Researcher: The target is a DUF6314 family protein from Gammaproteobacteria: MPRAAPSQINESAIIELRARLTDIRQLNFTAKPGPYSRTGWAGRGEARVQVSDDDDGLRFHESGEFTPAATGIAVAFRNVYRWVLHADHISLWHERFGRDAAVWLFDLVPTTPREMVAAKSHRCGDDRYDARLRVADEGFDLRWAIAGPRKDETLMYKYRP

The starting design is a 63-residue minibinder: DKIDAMIKLIEKNEDDPGARKLLKILREKKKEGIDDFTVKVPLKIPFFPGGIPIEFELEIRRR

A model of the two together, with the target as the first chain:
Amino acid sequence: MPRAAPSQINESAIIELRARLTDIRQLNFTAKPGPYSRTGWAGRGEARVQVSDDDDGLRFHESGEFTPAATGIAVAFRNVYRWVLHADHISLWHERFGRDAAVWLFDLVPTTPREMVAAKSHRCGDDRYDARLRVADEGFDLRWAIAGPRKDETLMYKYRP
Amino acid sequence: DKIDAMIKLIEKNEDDPGARKLLKILREKKKEGIDDFTVKVPLKIPFFPGGIPIEFELEIRRR
């Protein structure tokens, strides 16, 4: 039995992820600064996730709280990510006030049937943003890595139903 | 002190206009001895990707 071609692996990974994306209802994450970080934003966050299946993509409307370790004070936040699924990749956008204000971050490309990586770092000024996604049985994990003159941050996002 | 801890955290990111606005409010509340308030500003959080300010709401309540 021949092994699947790379394009078939990409299609399988996208199909597997799409099913899990629509089921997401919650997010828990940690922010862990590395040795070169000057931000001080170590902490933990949690959010409720509302998923809308729109004509231009799937939107994660995230509403929750982040508690910086330095302060112990929970702060409320809202975020919106738009997931645009294609046959062999997923484009990820960060937006708050609709599609016209959206910022494209990168394309996620499959590396295995259950893992994806950012094909190219997103650059914002002198900062670089990378991501790695792993499909779980009931959701998925998204690891962010942020590097810059003052930044050395790792975020571990756990998205679950 | 909660306000002092927050000021120290936000001071690390003063190049963001939202951070500067938040610092001004926090310093004024501290000077006036106000320890029961809510403030809402658009703020760039260093680890949120895309550089877009998010709605940041801080609530300090007297115990």

Where does it sit?

Modeller: Its first helix lies against the target's loops around Trp41 and Thr71. A binder loop, including Phe47, Phe48 and Pro49, reaches among the target's aromatic side chains, and the binder's second strand runs beside target residues Val75 to Arg78. All structures and binding effects here are computed, not measured.

Researcher: Take glutamine in place of Lys2, tyrosine in place of Leu9 and glutamine in place of Lys12, in the binder's first helix. On the target, Lys2 touches Ile73, Leu9 touches Gly40, Trp41, Pro68 and Thr71, and Lys12 meets Thr39 and Arg150. Does this render the binder less effective?

Modeller: Yes, far less effective, by prediction. No reliable bound arrangement emerges. Tyrosine may crowd the Leu9 niche, but the three mutations can't be separated.

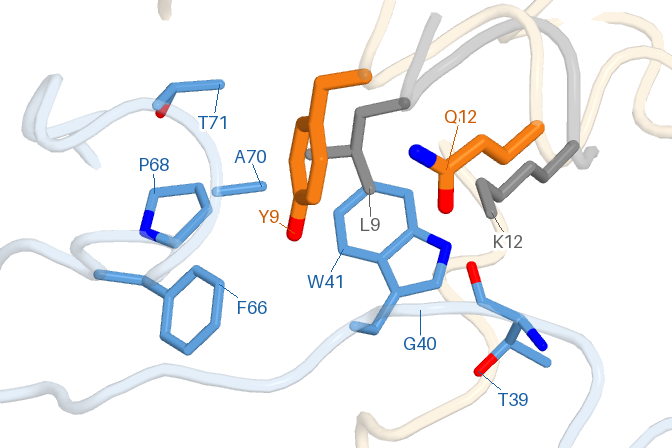
Tyrosine in place of Leu9 and glutamine in place of Lys12 near target Thr39, Trp41 and Pro68, with old side chains gray, new ones orange and target residues blue. These views use one predicted model apiece and draw its polar contacts as dashes; the text follows the consensus of the predictions, so the two can differ.

Researcher: Consider leucine in place of helix residue Ala5, alanine in place of loop residue Ile45 and isoleucine in place of strand residue Phe56. They touch the target's Thr71, Trp41 and Val75, respectively. Tighter or looser binding?

Modeller: Much tighter, as modelled, so this becomes the parent sequence. Leu5 and Ile56 keep the same partners, while Ala45 lets go of Trp41. The loop gains a contact from Pro49 to target Leu155 but loses others, so the contacts don't explain the improvement.

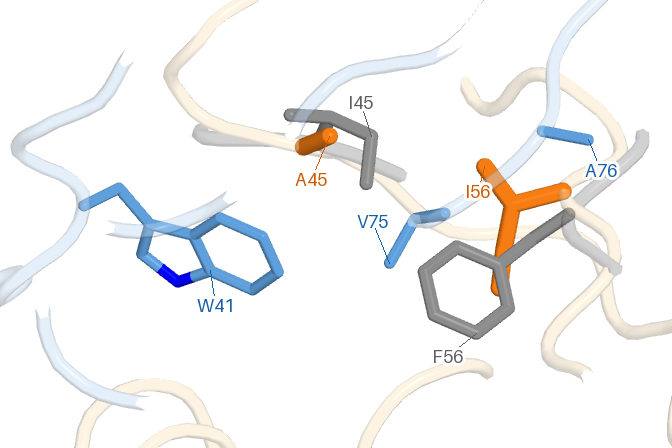
Isoleucine in place of Phe56 and alanine in place of Ile45, with target Trp41, Val75 and Ala76.

Researcher: How does lysine in place of Leu9, nestled among the target's Gly40, Trp41, Pro68 and Thr71, change affinity?

Modeller: It probably lowers it sharply; the prediction finds no dependable pose. Burying a charge in this largely nonpolar niche is likely costly.

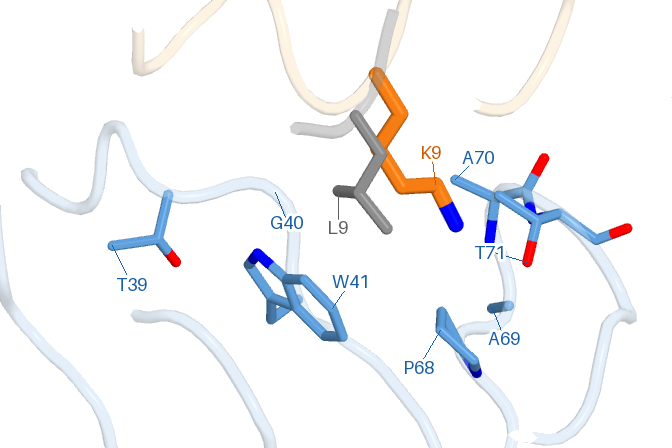
Lysine in place of Leu9, overlaid on the parent's pose near target Trp41, Pro68 and Thr71.

Researcher: The loop's Gly50 makes a backbone hydrogen bond to target His122, and the strand's Ile60 touches target Ile73. Do isoleucine in place of Gly50 and glutamate in place of Ile60 make the binder less effective?

Modeller: Yes, the predicted loss is large. The pose shifts, Ile50 meets the target's Trp41, Phe66 and Leu155, and the binder's Pro46 and Phe47 lose contacts. Glu60 leaves Ile73. A branched side chain may distort a loop shaped around glycine, though either mutation could contribute.

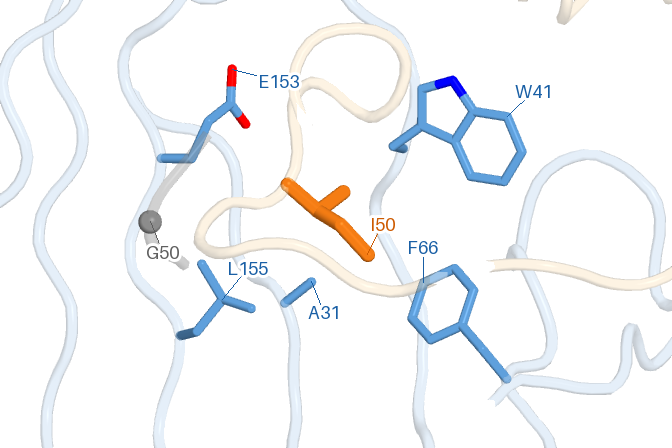
Isoleucine in place of Gly50, with the old binder overlaid on the new pose near target Trp41, Phe66 and Leu155.

Researcher: Ile52 in the loop rests against the target's His94, Arg96 and Val103, while Ile54 in the strand grazes its Phe77, Arg78, Asn79 and His94. Tighter or looser with glutamate in place of Ile52 and valine in place of Ile54?

Modeller: Predicted to be tighter, and both are carried forward. Glu52 retains His94 and Val103, Val54 settles against Asn79, and binder Pro49 gains target Tyr81. An acid may suit the neighbourhood of Arg96, and valine may fit more neatly, but neither is isolated.

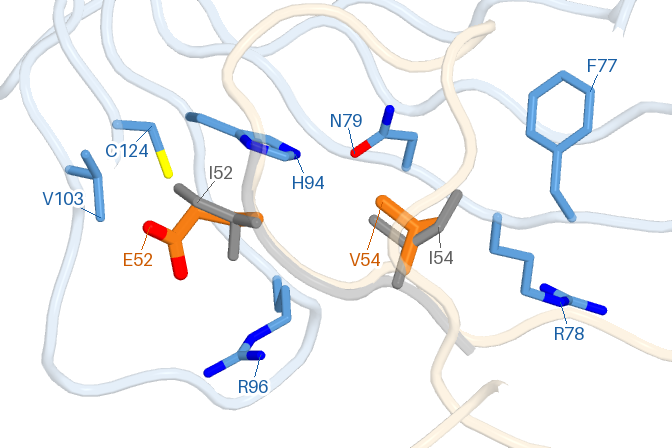
Glutamate in place of Ile52 and valine in place of Ile54, with target Asn79, His94, Arg96 and Val103.

Researcher: Leu43, in the first strand, touches target Trp41, and the loop's Pro53 brushes target Arg96. How do lysine in place of Leu43 and glutamate in place of Pro53 change affinity?

Modeller: They probably lower it greatly. Glu53 makes a backbone hydrogen bond to Arg96, and binder Asp15 forms a salt bridge with target Arg150, but Lys43 leaves Trp41 and several loop contacts disappear. Losing nonpolar cover or proline's rigidity may outweigh those polar gains.

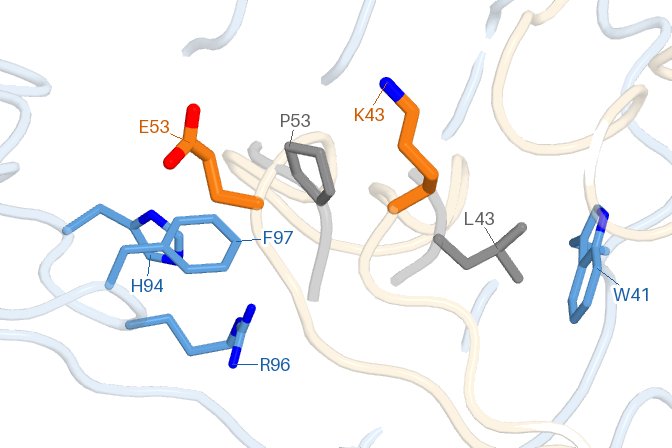
Glutamate in place of Pro53 and lysine in place of Leu43, with target Trp41 and Arg96.

Researcher: Pro17, in the second helix, has no lasting target contact, and Val54 touches target Asn79. Is the binder less effective with glutamate in place of Pro17 and phenylalanine in place of Val54?

Modeller: Yes, much less, in the prediction. Glu17 also stays clear of the target. Phe54 meets target Phe77 instead, and binder Pro49 loses target Tyr81. The ring may nudge the loop aside, though an effect of Glu17 on the fold remains possible.

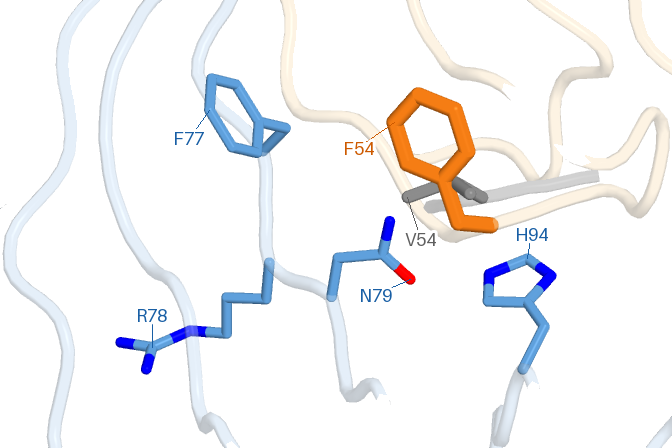
Phenylalanine in place of Val54, with target Phe77, Arg78 and Asn79.

Researcher: Pro49 sits among the target's Tyr81, Trp144, Leu155 and Tyr157, and Ile56 touches its Val75. Tighter or looser after methionine in place of Pro49 and asparagine in place of Ile56?

Modeller: Far looser, as computed. Met49 only skims the target's Asn79 and Tyr129, Asn56 leaves Val75, and binder Phe47 loses a backbone hydrogen bond to Tyr157. A flexible chain and a polar amide seem poor substitutes at these nonpolar contacts.

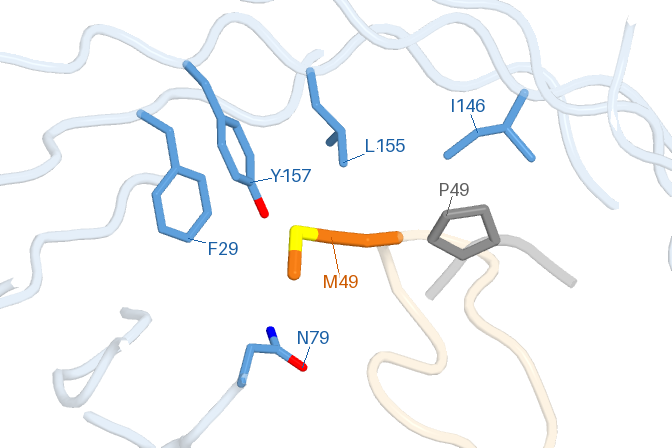
Methionine in place of Pro49, with the old binder overlaid on the new pose near target Asn79, Leu155 and Tyr157.

Researcher: Phe47 touches the target's Phe29, Trp41 and Phe66, and its backbone bonds to Tyr157. How does proline in place of Phe47 change affinity?

Modeller: It probably raises it, and this mutant becomes the parent sequence. Pro47 keeps all those partners except Phe29, which binder Phe48 picks up. The binder's Ala45 and Pro46 gain target Trp41 and Glu153, respectively, although Pro49 and Gly50 each lose a contact. Proline may stiffen the loop in a shape that fits.

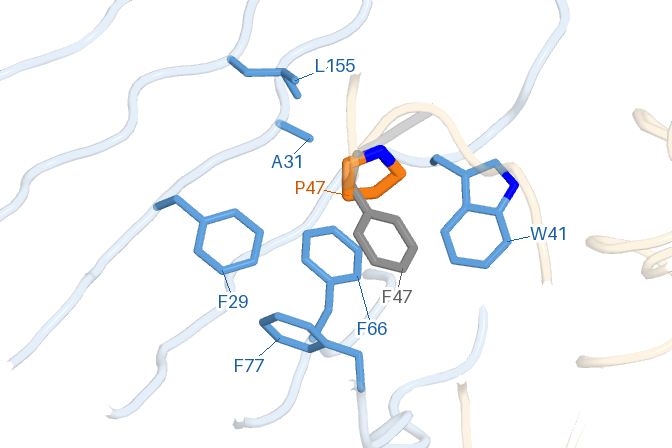
Proline in place of Phe47, with target Phe29, Trp41 and Phe66.

Researcher: The strand's Glu57 pairs backbone to backbone with target Ala76. Does asparagine in place of Glu57 render the binder less effective?

Modeller: No, it is predicted to be about equally effective, and the parent sequence stays. The hydrogen bond survives, presumably because it needs only main-chain atoms.

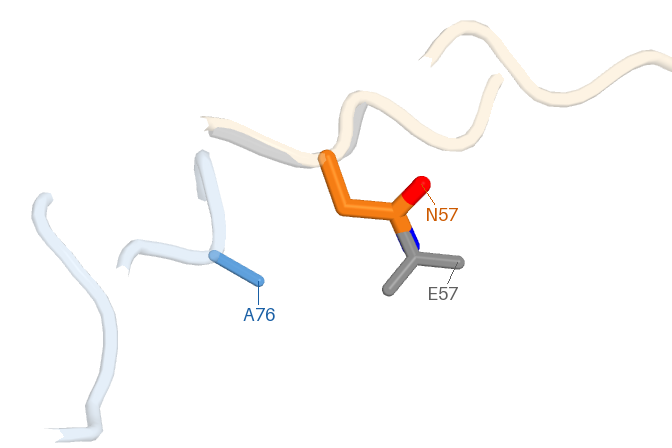
Asparagine in place of Glu57, beside target Ala76.

Researcher: Leu43 touches target Trp41, while Pro49 now contacts the target's Tyr81, Tyr129, Trp144, Leu155 and Tyr157. Tighter or looser with valine in place of Leu43 and isoleucine in place of Pro49?

Modeller: Much looser, by prediction. Ile49 reaches the target's Phe106 and Leu142, but Val43 falls short of Trp41, and the binder's Leu9, Lys12 and Pro46 lose contacts. Filling the pocket differently may unsettle the rest, or the shorter Val43 may be responsible.

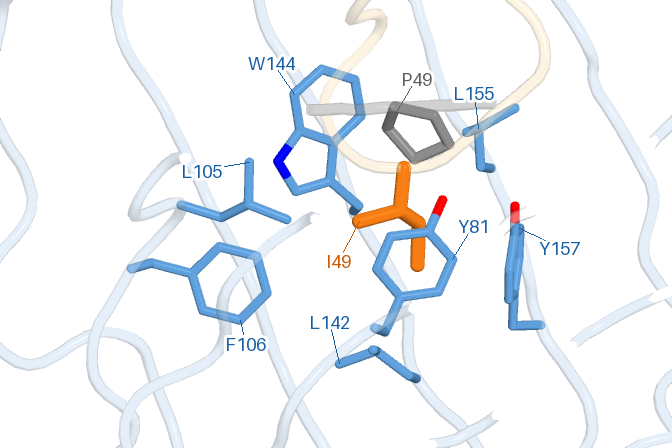
Isoleucine in place of Pro49, with target Tyr81, Phe106, Leu142 and Trp144.

Researcher: Take isoleucine in place of Pro46, threonine in place of Gly51 and tryptophan in place of Ile56. On the target, Pro46 touches Thr39, Trp41 and Glu153, Gly51's backbone bonds to His94, and Ile56 touches Val75. How does affinity change?

Modeller: It probably falls. All three keep their partners and add more: Ile46 reaches target Lys151, Thr51 reaches Val103, His122 and Cys124, and Trp56 reaches Trp41. Binder Leu43 loses Trp41, perhaps displaced by Trp56, but the contacts don't clearly explain the decline.

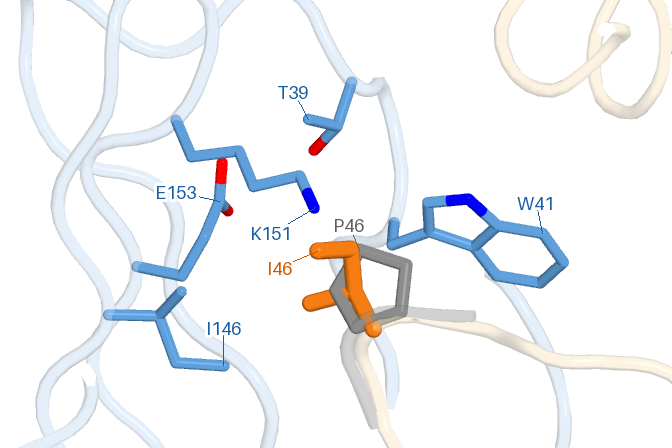
Isoleucine in place of Pro46, with target Thr39, Trp41, Lys151 and Glu153.

Researcher: Does glutamate in place of Ile60, on its own, make the binder less effective? That isoleucine lies against target Ile73.

Modeller: Yes, less effective, as modelled. Glu60 makes no lasting target contact, and a carboxylate is presumably a poor partner for Ile73's hydrocarbon side chain.

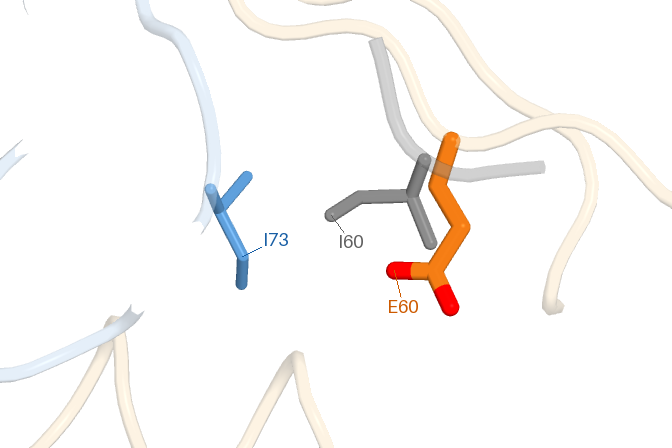
Glutamate in place of Ile60, beside target Ile73.

Researcher: Leu9 and Pro46 both touch target Trp41, among other residues, and Lys12 touches target Thr39 with a backbone bond to Arg150. Tighter or looser after phenylalanine in place of Leu9, serine in place of Lys12 and phenylalanine in place of Pro46?

Modeller: Predicted to be far looser. Ser12 hydrogen-bonds to Thr39's backbone, and Phe46 moves to the target's Phe66 and Val75. Neither phenylalanine touches Trp41, and the binder's Ile10, Leu43 and Ala45 stop packing against it. The added bulk may break up the cluster around that tryptophan.

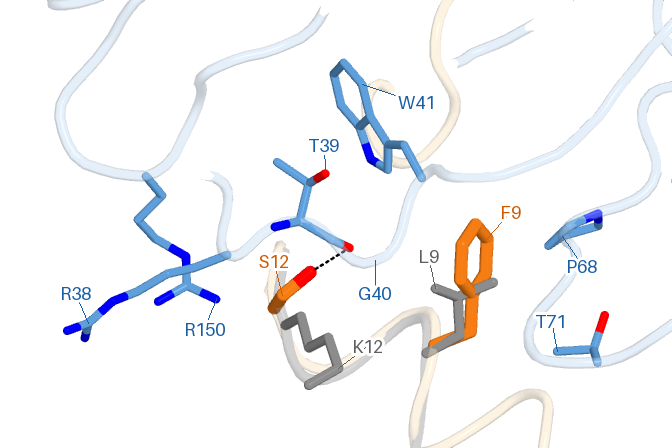
Phenylalanine in place of Leu9 and serine in place of Lys12, with target Thr39, Trp41, Pro68 and Arg150.

Researcher: Ile10 in the helix and Ala45 in the loop both touch target Trp41. How do threonine in place of Ile10 and proline in place of Ala45 change affinity?

Modeller: They probably lower it a great deal. Neither new residue holds Trp41, and binder Glu55 loses its backbone pairing with target Arg78. Threonine offers less nonpolar surface, and proline may bend the loop unfavorably here.

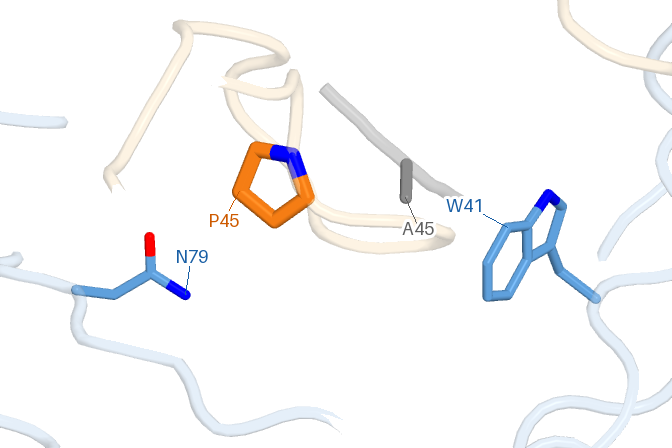
Proline in place of Ala45, with target Trp41 and Asn79.

Researcher: Gly51 and Glu57 use their backbones to bond to the target's His94 and Ala76, respectively. Do phenylalanine in place of Gly51 and serine in place of Glu57 leave the binder less effective?

Modeller: Yes, far less by prediction, with no trustworthy pose. A rigid ring may not fit at 51, or serine may weaken the strand; the cause is unresolved.

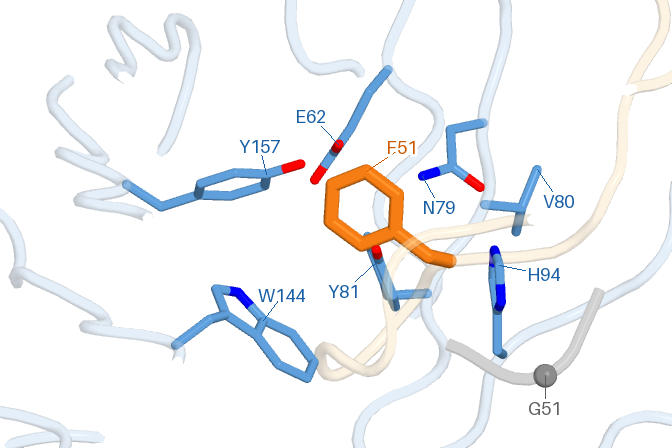
Phenylalanine in place of Gly51, overlaid on the parent's pose near target Tyr81, His94 and Trp144.

Researcher: Tighter or looser with just lysine in place of Gly51, the residue bonded to target His94?

Modeller: Neither, really, as computed, so it isn't kept. Lys51 retains that bond, lies along the target's Val103, Leu105 and Cys124, and hydrogen-bonds to its Trp104 backbone. A flexible chain apparently finds room, though ordering it may offset the new contacts.

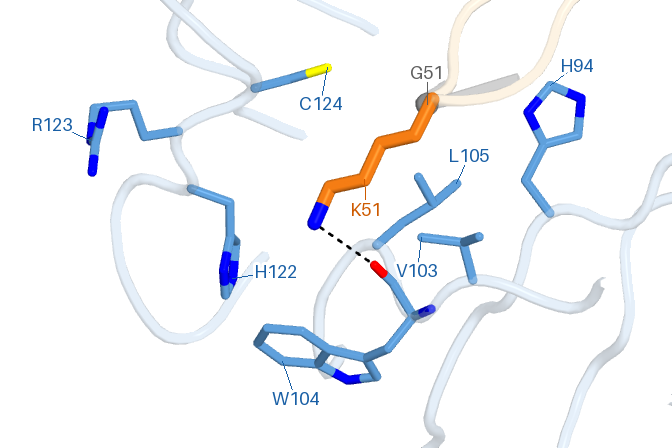
Lysine in place of Gly51, with target His94, Val103, Trp104 and Cys124.

Researcher: Consider glutamine in place of Leu5, leucine in place of Met6 and aspartate in place of Phe48. On the target, Leu5 touches Thr71, Met6 touches Thr71 and Ile73, and Phe48 sits among Phe29, Phe66 and Phe77. How does affinity change?

Modeller: It probably drops steeply. Gln5 makes only glancing contact, Leu6 keeps just Ile73, and Asp48 leaves the phenylalanines, merely brushing target Tyr129. A charge is ill suited to that aromatic pocket, though the helix mutations may share the blame.

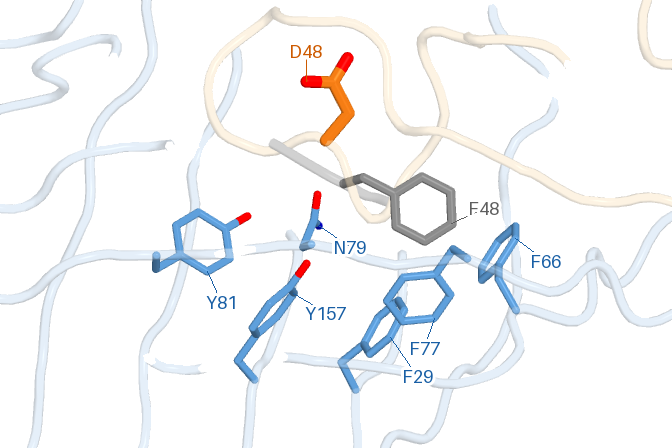
Aspartate in place of Phe48, with target Phe29, Phe66 and Phe77.

Researcher: Val54 touches target Asn79. Does methionine in place of Val54 render the binder less effective?

Modeller: Yes, it is predicted to be less effective. Met54 adds target Arg78, but binder Glu55 loses its backbone pairing with that residue, and Phe48 and Glu52 each lose a contact. The longer side chain may push the strand away.

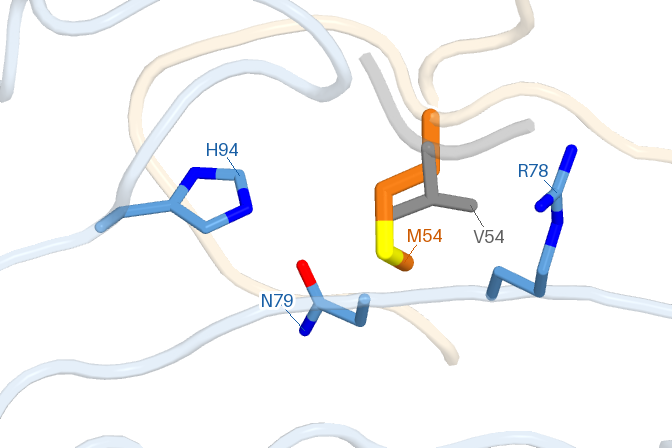
Methionine in place of Val54, with target Arg78, Asn79 and His94.

Researcher: Which design comes out best overall?

Modeller: The one carrying Leu5, Ala45, Pro47, Glu52, Val54 and Ile56: DKIDLMIKLIEKNEDDPGARKLLKILREKKKEGIDDFTVKVPLKAPPFPGGEPVEIELEIRRR

It is predicted to bind far better than the starting design, with a confidently modelled interface in which Glu52 forms a salt bridge with target Arg96.

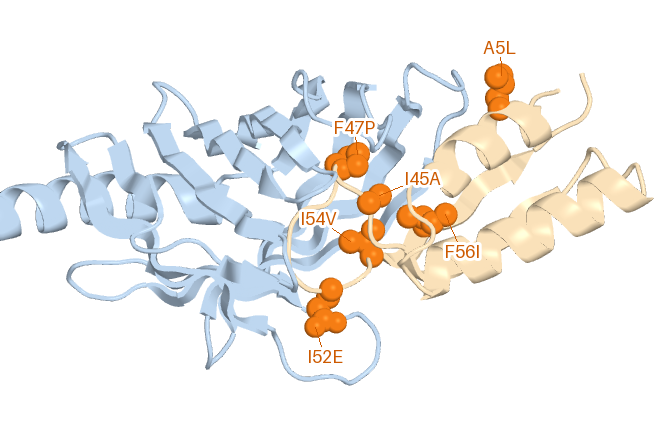
The final complex, with the target pale blue, the binder pale orange and side chains that differ from the start as orange spheres.

Researcher: So what does this target want from a binder?

Modeller: The predictions favor nonpolar cover for the target's Trp41 from the binder's Leu9, Ile10, Leu43 and Pro46. They favor a compact, proline-rich loop, with Pro47 against target Phe66, an aromatic ring at 48 among the target's phenylalanines, and Pro49 against its Trp144 and Tyr157. Beyond that, they favor Glu52 near target Arg96, a small branched residue at 54, and aliphatic residues at 56 and 60 for the target's Val75 and Ile73. Binder position 57 tolerates asparagine, and 51 tolerates lysine.

The predictions disfavor lysine at 9, glutamate at 60 and methionine at 54, each seen alone. Less certainly, since these come with other mutations, they disfavor aromatics at 9 or 54, an acid at 48, and replacing Pro46 or Pro49. Extra contacts offer no assurance of better predicted binding, particularly when the Trp41 cluster or the strand pairing is disturbed.